# Reshaping a minibinder against Penaeus male reproductive-related protein A

The binder covered a patch of β-strands on male reproductive-related protein A from Penaeus, where aliphatic and aromatic side chains lay among glycines, with charged residues around the edges. The 80-residue minibinder met this surface with its first and third helices. All structures and binding outcomes here were computed, and none was measured.

Target sequence: MKLFPFVVLVALAVGLEARRIERQAPPLSTGHFSASQQGDALTKVSSKSDTRLGKTETGVKGMLANSGKLRGAADAQSADGGKTQSMYAGDMKGKGGMWADTKSSAGPKGQSSSTALKGYISDGGAISGSVGAGSTS

Starting binder: DEDEEDVREMVDLALDVVDEIVAEKGLDKSPKWKLVKRLEKDMARKVLKAMKEGKDAKELHISVMEILFAFIKKVRKIAQ

The predicted pose of the binder on its target:
Amino acid sequence: MKLFPFVVLVALAVGLEARRIERQAPPLSTGHFSASQQGDALTKVSSKSDTRLGKTETGVKGMLANSGKLRGAADAQSADGGKTQSMYAGDMKGKGGMWADTKSSAGPKGQSSSTALKGYISDGGAISGSVGAGSTS
Amino acid sequence: DEDEEDVREMVDLALDVVDEIVAEKGLDKSPKWKLVKRLEKDMARKVLKAMKEGKDAKELHISVMEILFAFIKKVRKIAQ
Repeated sequence: MKLFPFVVLVALAVGLEARRIERQAPPLSTGHFSASQQGDALTKVSSKSDTRLGKTETGVKGMLANSGKLRGAADAQSADGGKTQSMYAGDMKGKGGMWADTKSSAGPKGQSSSTALKGYISDGGAISGSVGAGSTS
Repeated sequence: DEDEEDVREMVDLALDVVDEIVAEKGLDKSPKWKLVKRLEKDMARKVLKAMKEGKDAKELHISVMEILFAFIKKVRKIAQ
């Protein structure tokens, strides 16, 4: 049994091309992600734009075993110009684990973003992290 | 509870990663598919067992993380 559906990577939806040269480009619903990792880590990224809905969803998920680093950021902007972004950064020394999930969604009904970074560390180790999320419209 | 949700999130990420490997290497269309599915079932059984052993939250999360990374390593080795 599958626990979660497969997420297909979609970089950027093709915007509507303006018929008039130099007058204007059609507005786009866009997304951007970035991620990096060091150590025994796994990261999955996705961004999907739906031109019918004018909506973009961008996500980054990460998981790290033991010493290393996780970084992820997810941005989305609706065709109406509303923006949202979220990010995480985590560092760990020693035995432990951390995982993170960040998601940004923007569309005509509004924007939302969320991020979580969680982890556990064994005695003698060190763990630190930061998360951020914000929207503008 | 919160520990169960955390474990679900970790398992979901591991499965998403394996799905990408399967798609990239076409493992679902190869004789190796049966082995990949067996590894997935073994991973799920080990995770469920760890959840039932009465571990505290820290020990559970670390144990689940170890199970998931071992599973990923085995799938990557099959995909080579």

Each variant was built on and compared with the reference, meaning the best design up to that point. Changed residues always belong to the binder.

## Asp6 to Glu, Glu40 to Arg

The calculation had no real preference for or against Asp6 to Glu with Glu40 to Arg, so the reference stayed. On helix 1, Glu6 kept the salt bridge to target Lys118 but packed against that lysine instead of target Trp99. Position 40, on helix 2, made no lasting contact with either charge.

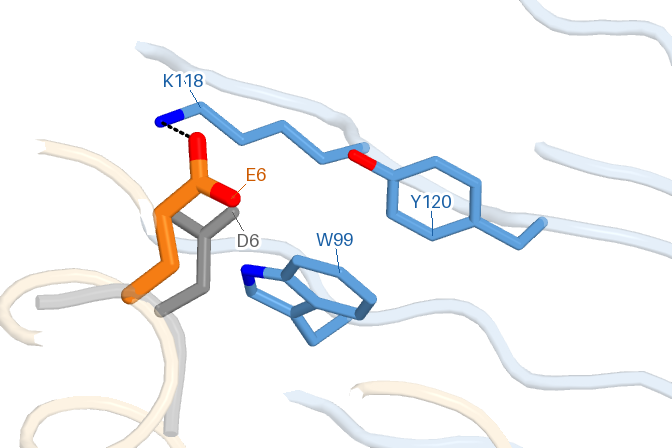
Asp6 to Glu beside target Trp99, Lys118 and Tyr120, with the old side chain gray, the new one orange and target residues blue. These views use one predicted model apiece and draw its polar contacts as dashes; the text goes by what most predictions agree on, which may be fewer bonds.

## Glu9 to Phe, Leu13 to Met, Ala57 to Ser, Met65 to Ile

Glu9 to Phe, Leu13 to Met, Ala57 to Ser and Met65 to Ile were together strongly favored and became the reference. On helix 1, Glu9 had only grazed target Trp99, whereas Phe9 packed against it and target Lys61 and Asp101. Met13 kept leucine's contacts with target Lys61, Gly62 and Met63 and also reached Leu42. On helix 3, Ser57 stayed against target Tyr120, while Ile65 kept target Ala65, Gly97 and Trp99 but lost Met63. Better coverage of nonpolar surface plausibly helped, though no change was isolated.

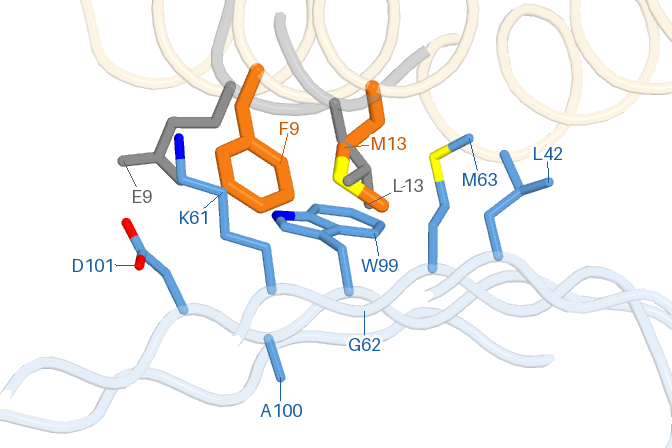
Leu13 to Met and Glu9 to Phe with target Leu42, Lys61, Met63 and Trp99.

## Ser57 to Leu, Lys58 to Trp, His61 to Tyr, Glu66 to Asn

The calculation strongly disfavored combining Ser57 to Leu, Lys58 to Trp, His61 to Tyr and Glu66 to Asn, and found no reliable binding arrangement. The original residues at 57, 58 and 61 all lay against target Tyr120, so larger replacements may have crowded it. Asn66 also lacked the charge for a salt bridge to target Lys95.

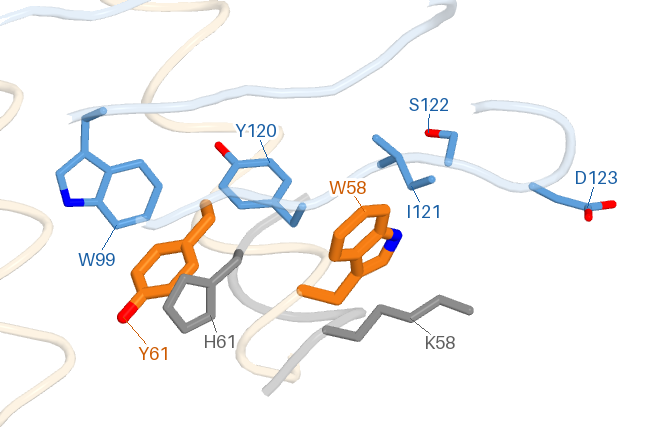
Lys58 to Trp and His61 to Tyr near target Trp99 and Tyr120.

## Asp6 to Asn

Asp6 to Asn was favored by the calculation and carried forward. The amide still packed on target Trp99, and a hydrogen bond replaced the salt bridge to target Lys118. A neutral group may be easier to strip of water beside a tryptophan ring, which would also fit the lack of gain from glutamate.

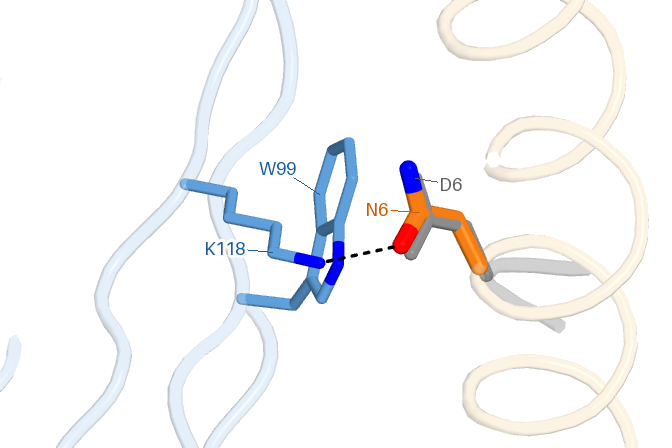
Asp6 to Asn with target Trp99 and Lys118.

## Met13 to Ile, Glu20 to Phe

Met13 to Ile with Glu20 to Phe was heavily disfavored. Ile13 retained target Lys61 and Gly62 but lost Leu42 and Met63, suggesting that a short, branched side chain could not span methionine's site. Position 20, farther along helix 1, had no steady contact before or after.

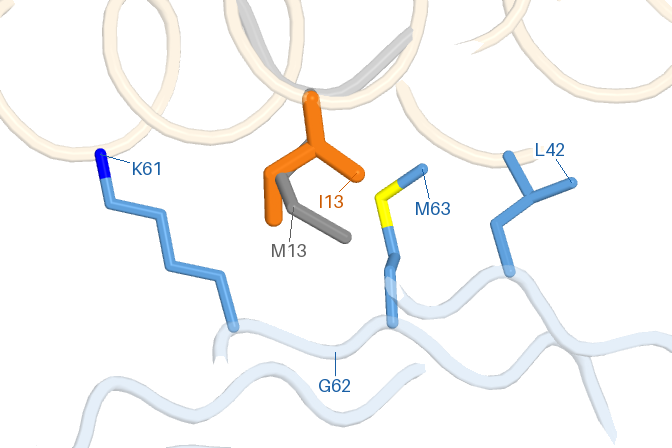
Met13 to Ile near target Leu42 and Met63, with the old binder laid onto the new pose.

## Glu2 to Tyr, Leu68 to Phe, Phe69 to Tyr, Arg76 to Ala

Glu2 to Tyr, Leu68 to Phe, Phe69 to Tyr and Arg76 to Ala were strongly disfavored as a set, leaving the binder's placement uncertain. Glu2, Leu68 and Arg76 had merely brushed the target. Phe69, on helix 3, had nestled against target Asp40 through Leu42 and Met63 through Ala65, making its replacement the likeliest cause, though an unproven one.

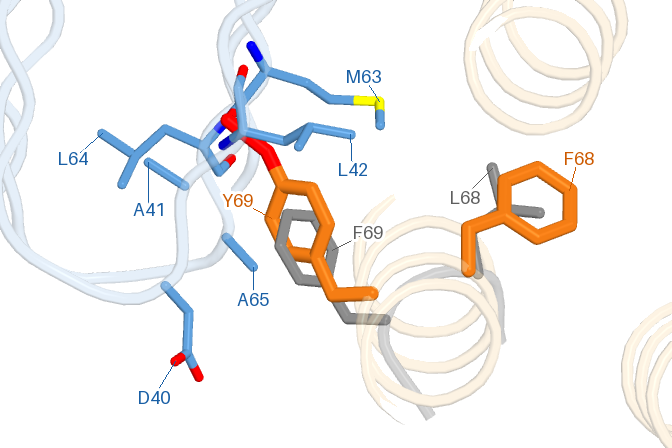
Phe69 to Tyr and Leu68 to Phe near target Leu42, Met63 and Ala65.

## Arg76 to Ile

Arg76 to Ile was neither favored nor disfavored, and was not kept. This position, late in helix 3, lost its faint contact with target Leu42. Salt bridges appeared from binder Lys58 to target Asp123 and binder Lys73 to target Asp40, without net benefit.

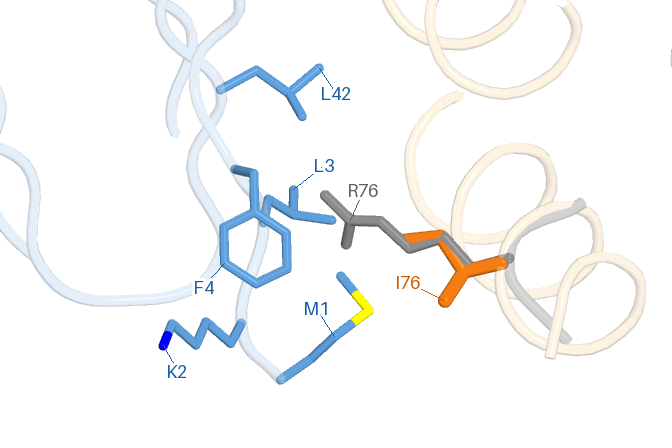
Arg76 to Ile with target Leu42 and Met1 through Phe4.

## Glu20 to Arg, Phe69 to Lys

The calculation came out firmly against Glu20 to Arg with Phe69 to Lys, and gave no dependable pose. Glu20 had no steady contact to lose. Lys69 exchanged a well-packed ring for a flexible, charged chain, probably a poor match for target Leu42 and Met63.

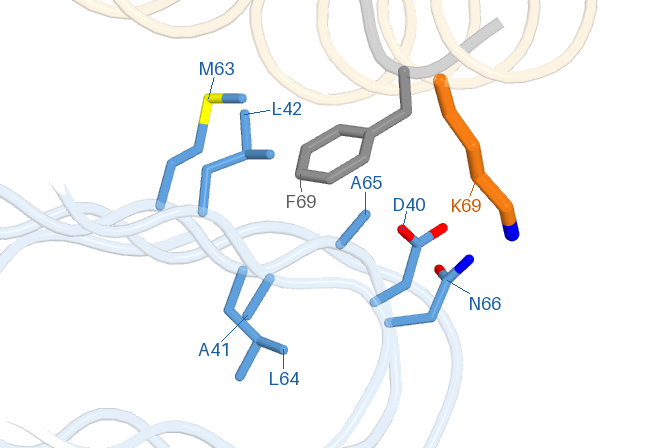
Phe69 to Lys near target Asp40, Leu42, Met63 and Ala65.

## Ala14 to Ile, Glu66 to Leu

Ala14 to Ile with Glu66 to Leu was favored and became the reference. Unlike alanine, Ile14 reached from helix 1 to target Leu42 and Met63, although binder Val17 lost its packing on that leucine. Leu66 gave up the salt bridge to target Lys95 and only skimmed the surface. That bridge was thus dispensable here, and the new hydrophobic packing may explain the gain.

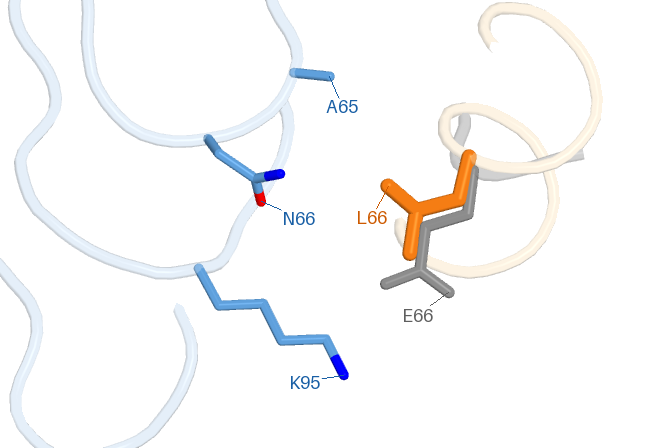
Glu66 to Leu with target Ala65, Asn66 and Lys95.

## Ile72 to Phe

Ile72 to Phe made little difference to the calculation, and isoleucine was retained. Both side chains packed from helix 3 onto target Leu42. Binder Ile65 meanwhile gained target Met63 but lost Ala65 and Trp99, so the larger ring seemed only to redistribute packing.

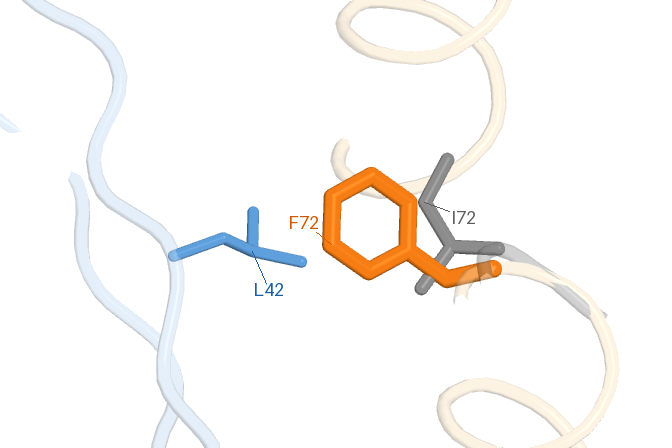
Ile72 to Phe beside target Leu42.

## Phe9 to Leu, Phe69 to Ala

Pairing Phe9 to Leu with Phe69 to Ala was strongly disfavored, and the binder could not be placed with confidence. Both contacting helices lost a ring, one from beside target Trp99 and the other from beside target Leu42 and Met63. The smaller replacements presumably left gaps.

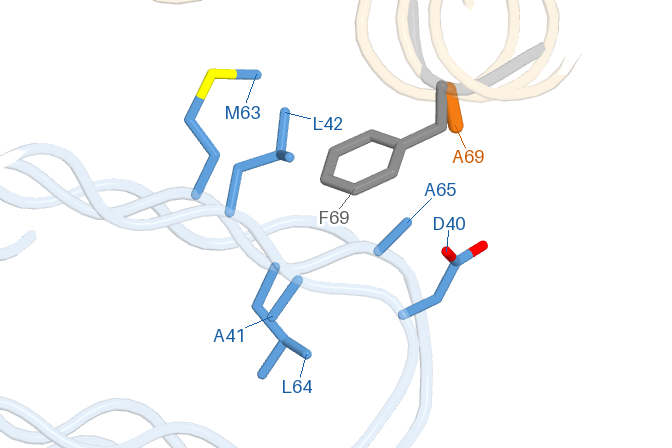
Phe69 to Ala near target Leu42 and Met63, with the variant laid onto the earlier design's pose.

## Val17 to Lys, Ala23 to Glu

The calculation favored Val17 to Lys with Ala23 to Glu, and both were carried forward. Lys17 packed on target Leu42, which valine had by then scarcely reached; lysine's long hydrocarbon stem can cover a leucine while its charge stays in water. Position 23, also on helix 1, remained without steady contact. Other packing shifted, with binder Ile65 gaining target Met63 and binder Ile14 losing it, so the contacts explained the gain only partly.

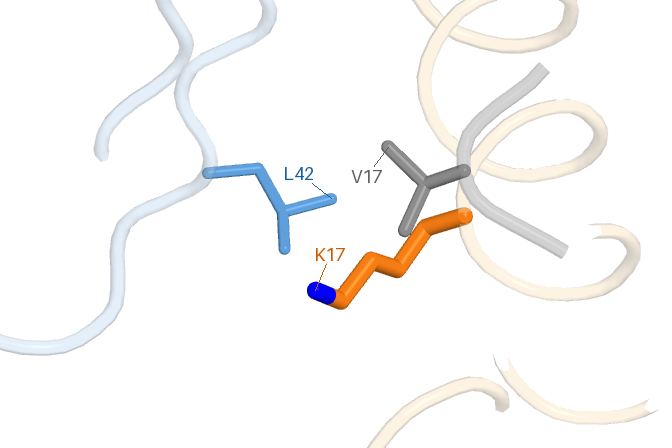
Val17 to Lys beside target Leu42.

## Phe9 to Leu, Lys17 to Arg, His61 to Phe, Ile62 to Val

Phe9 to Leu, Lys17 to Arg, His61 to Phe and Ile62 to Val were together sharply disfavored. Leu9 kept target Trp99 but lost Lys61 and Asp101, while Arg17 stayed on target Leu42. On helix 3, Val62 lost target Tyr120, and Phe61 spread onto target Gly97, Met98 and Lys118. Binder Asn6, Ile14 and Ser57 also lost packing. The broader footprint of Phe61 evidently did not ensure better predicted binding.

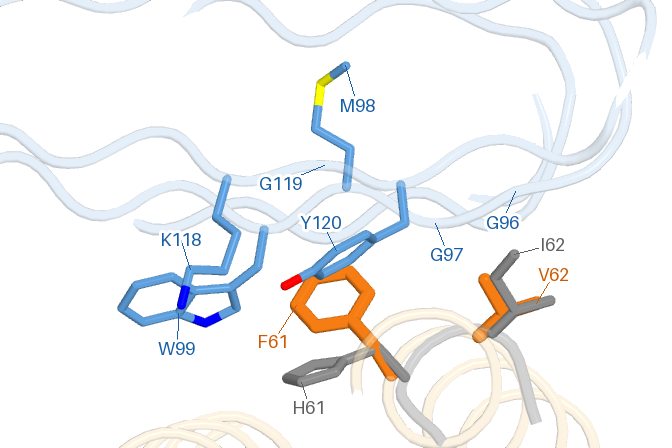
His61 to Phe and Ile62 to Val with target Gly96, Trp99, Lys118 and Tyr120.

## Phe9 to Asn, Ile62 to Val

Phe9 to Asn with Ile62 to Val was disfavored by the calculation. Asn9 still met target Lys61 and Trp99 but not Asp101, and this time Val62 kept target Gly96 and Tyr120. Binder Asn6 switched its hydrogen bond from target Lys118 to Trp99. As with leucine at position 9, losing the broad ring was a plausible cost, although valine may have contributed.

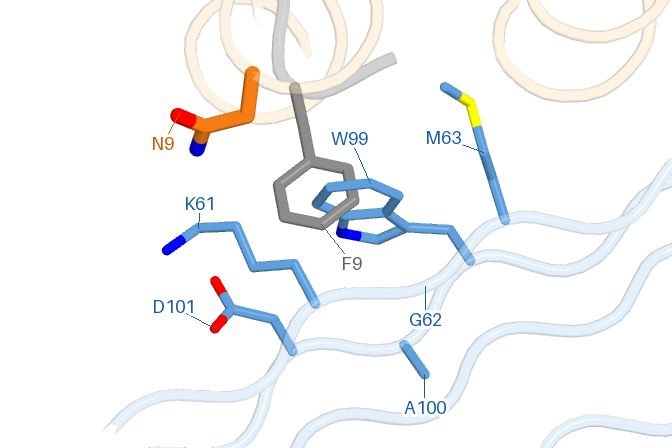
Phe9 to Asn with target Lys61, Trp99 and Asp101.

## Asn6 to Gln, Ile14 to Asp

The calculation strongly disfavored Asn6 to Gln with Ile14 to Asp. The longer Gln6 packed on target Trp99 and Lys118 without the hydrogen bond. Asp14 made only glancing contact with target Leu42 and Met63, replacing hydrophobic packing with a charge. Either change could have been responsible.

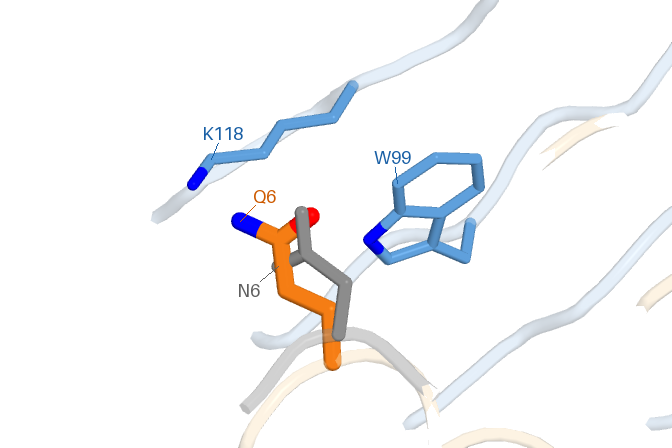
Asn6 to Gln with target Trp99 and Lys118.

## Lys58 to Gln, Phe69 to Tyr

Lys58 to Gln with Phe69 to Tyr was disfavored by a wide margin. Gln58 stayed on target Tyr120 and hydrogen-bonded to the backbone of target Ile121. Tyr69 bonded to the backbone of target Leu42 and Met63 but lost packing on Leu42 and Leu64. The new bonds may not have repaid the cost of burying a hydroxyl, consistent with the earlier Tyr69 variant.

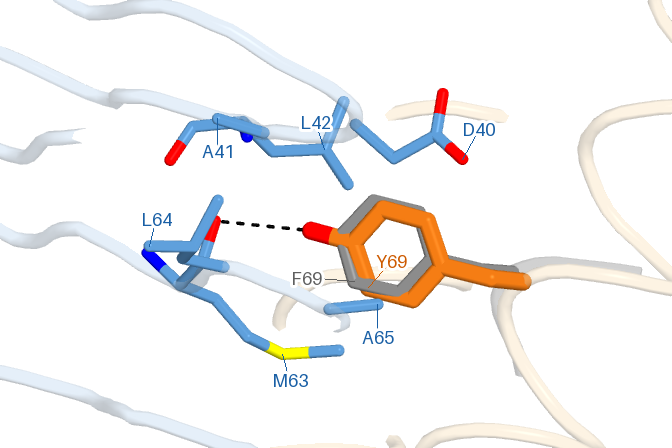
Phe69 to Tyr with target Leu42, Met63, Leu64 and Ala65.

## Met13 to Trp, Ile14 to Trp

Met13 to Trp with Ile14 to Trp was strongly disfavored and yielded no trustworthy complex. Met13 had stretched across target Leu42, Lys44 and Lys61 through Met63, with Ile14 also on that leucine. Adjacent tryptophans were probably too bulky for this space.

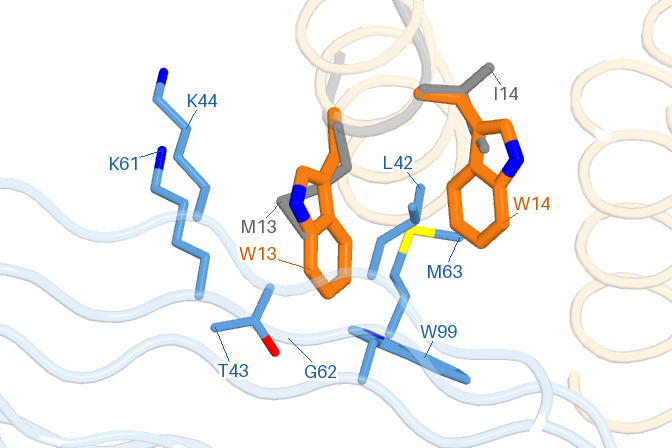
Met13 to Trp and Ile14 to Trp near target Leu42 and Met63, with the variant laid onto the earlier design's pose.

## What the target wanted from a binder

The best design was the variant that introduced Lys17 and Glu23, inheriting Asn6, Phe9, Met13, Ile14, Ser57, Ile65 and Leu66. The calculation favored it strongly over the start and modelled its interface confidently.

Final binder: DEDEENVRFMVDMILDKVDEIVEEKGLDKSPKWKLVKRLEKDMARKVLKAMKEGKDSKELHISVILILFAFIKKVRKIAQ

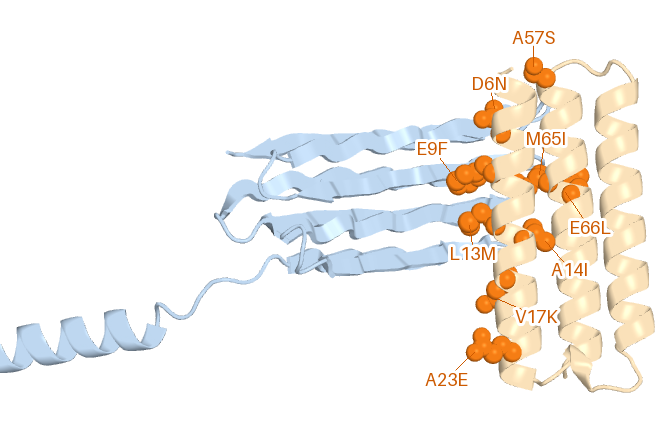
The final complex, with the target pale blue, the binder pale orange and side chains differing from the start as orange spheres.

The predictions favored nonpolar coverage of target Leu42, Met63 and Trp99. Binder Phe9 and Phe69 supplied broad rings, Met13 a long flexible chain, and Met10, Ile14, Ile65 and the stem of Lys17 the surrounding packing. A short neutral amide at binder position 6 was preferred beside target Trp99 and Lys118. Binder Ser57, Lys58, His61 and Ile62 surrounded target Tyr120, while binder Glu2, Asp16 and Lys73 formed salt bridges with target Lys118, Lys44 and Asp40, respectively.

The predictions argued against replacing either phenylalanine, putting isoleucine at 13 or a negative charge at 14, and adding bulk at 13 and 14 together or around target Tyr120. These warnings came from combined changes, so individual blame remained uncertain. Binder positions 72 and 76 tolerated the substitutions tried, and extra hydrogen bonds or salt bridges did not in themselves assure better predicted binding.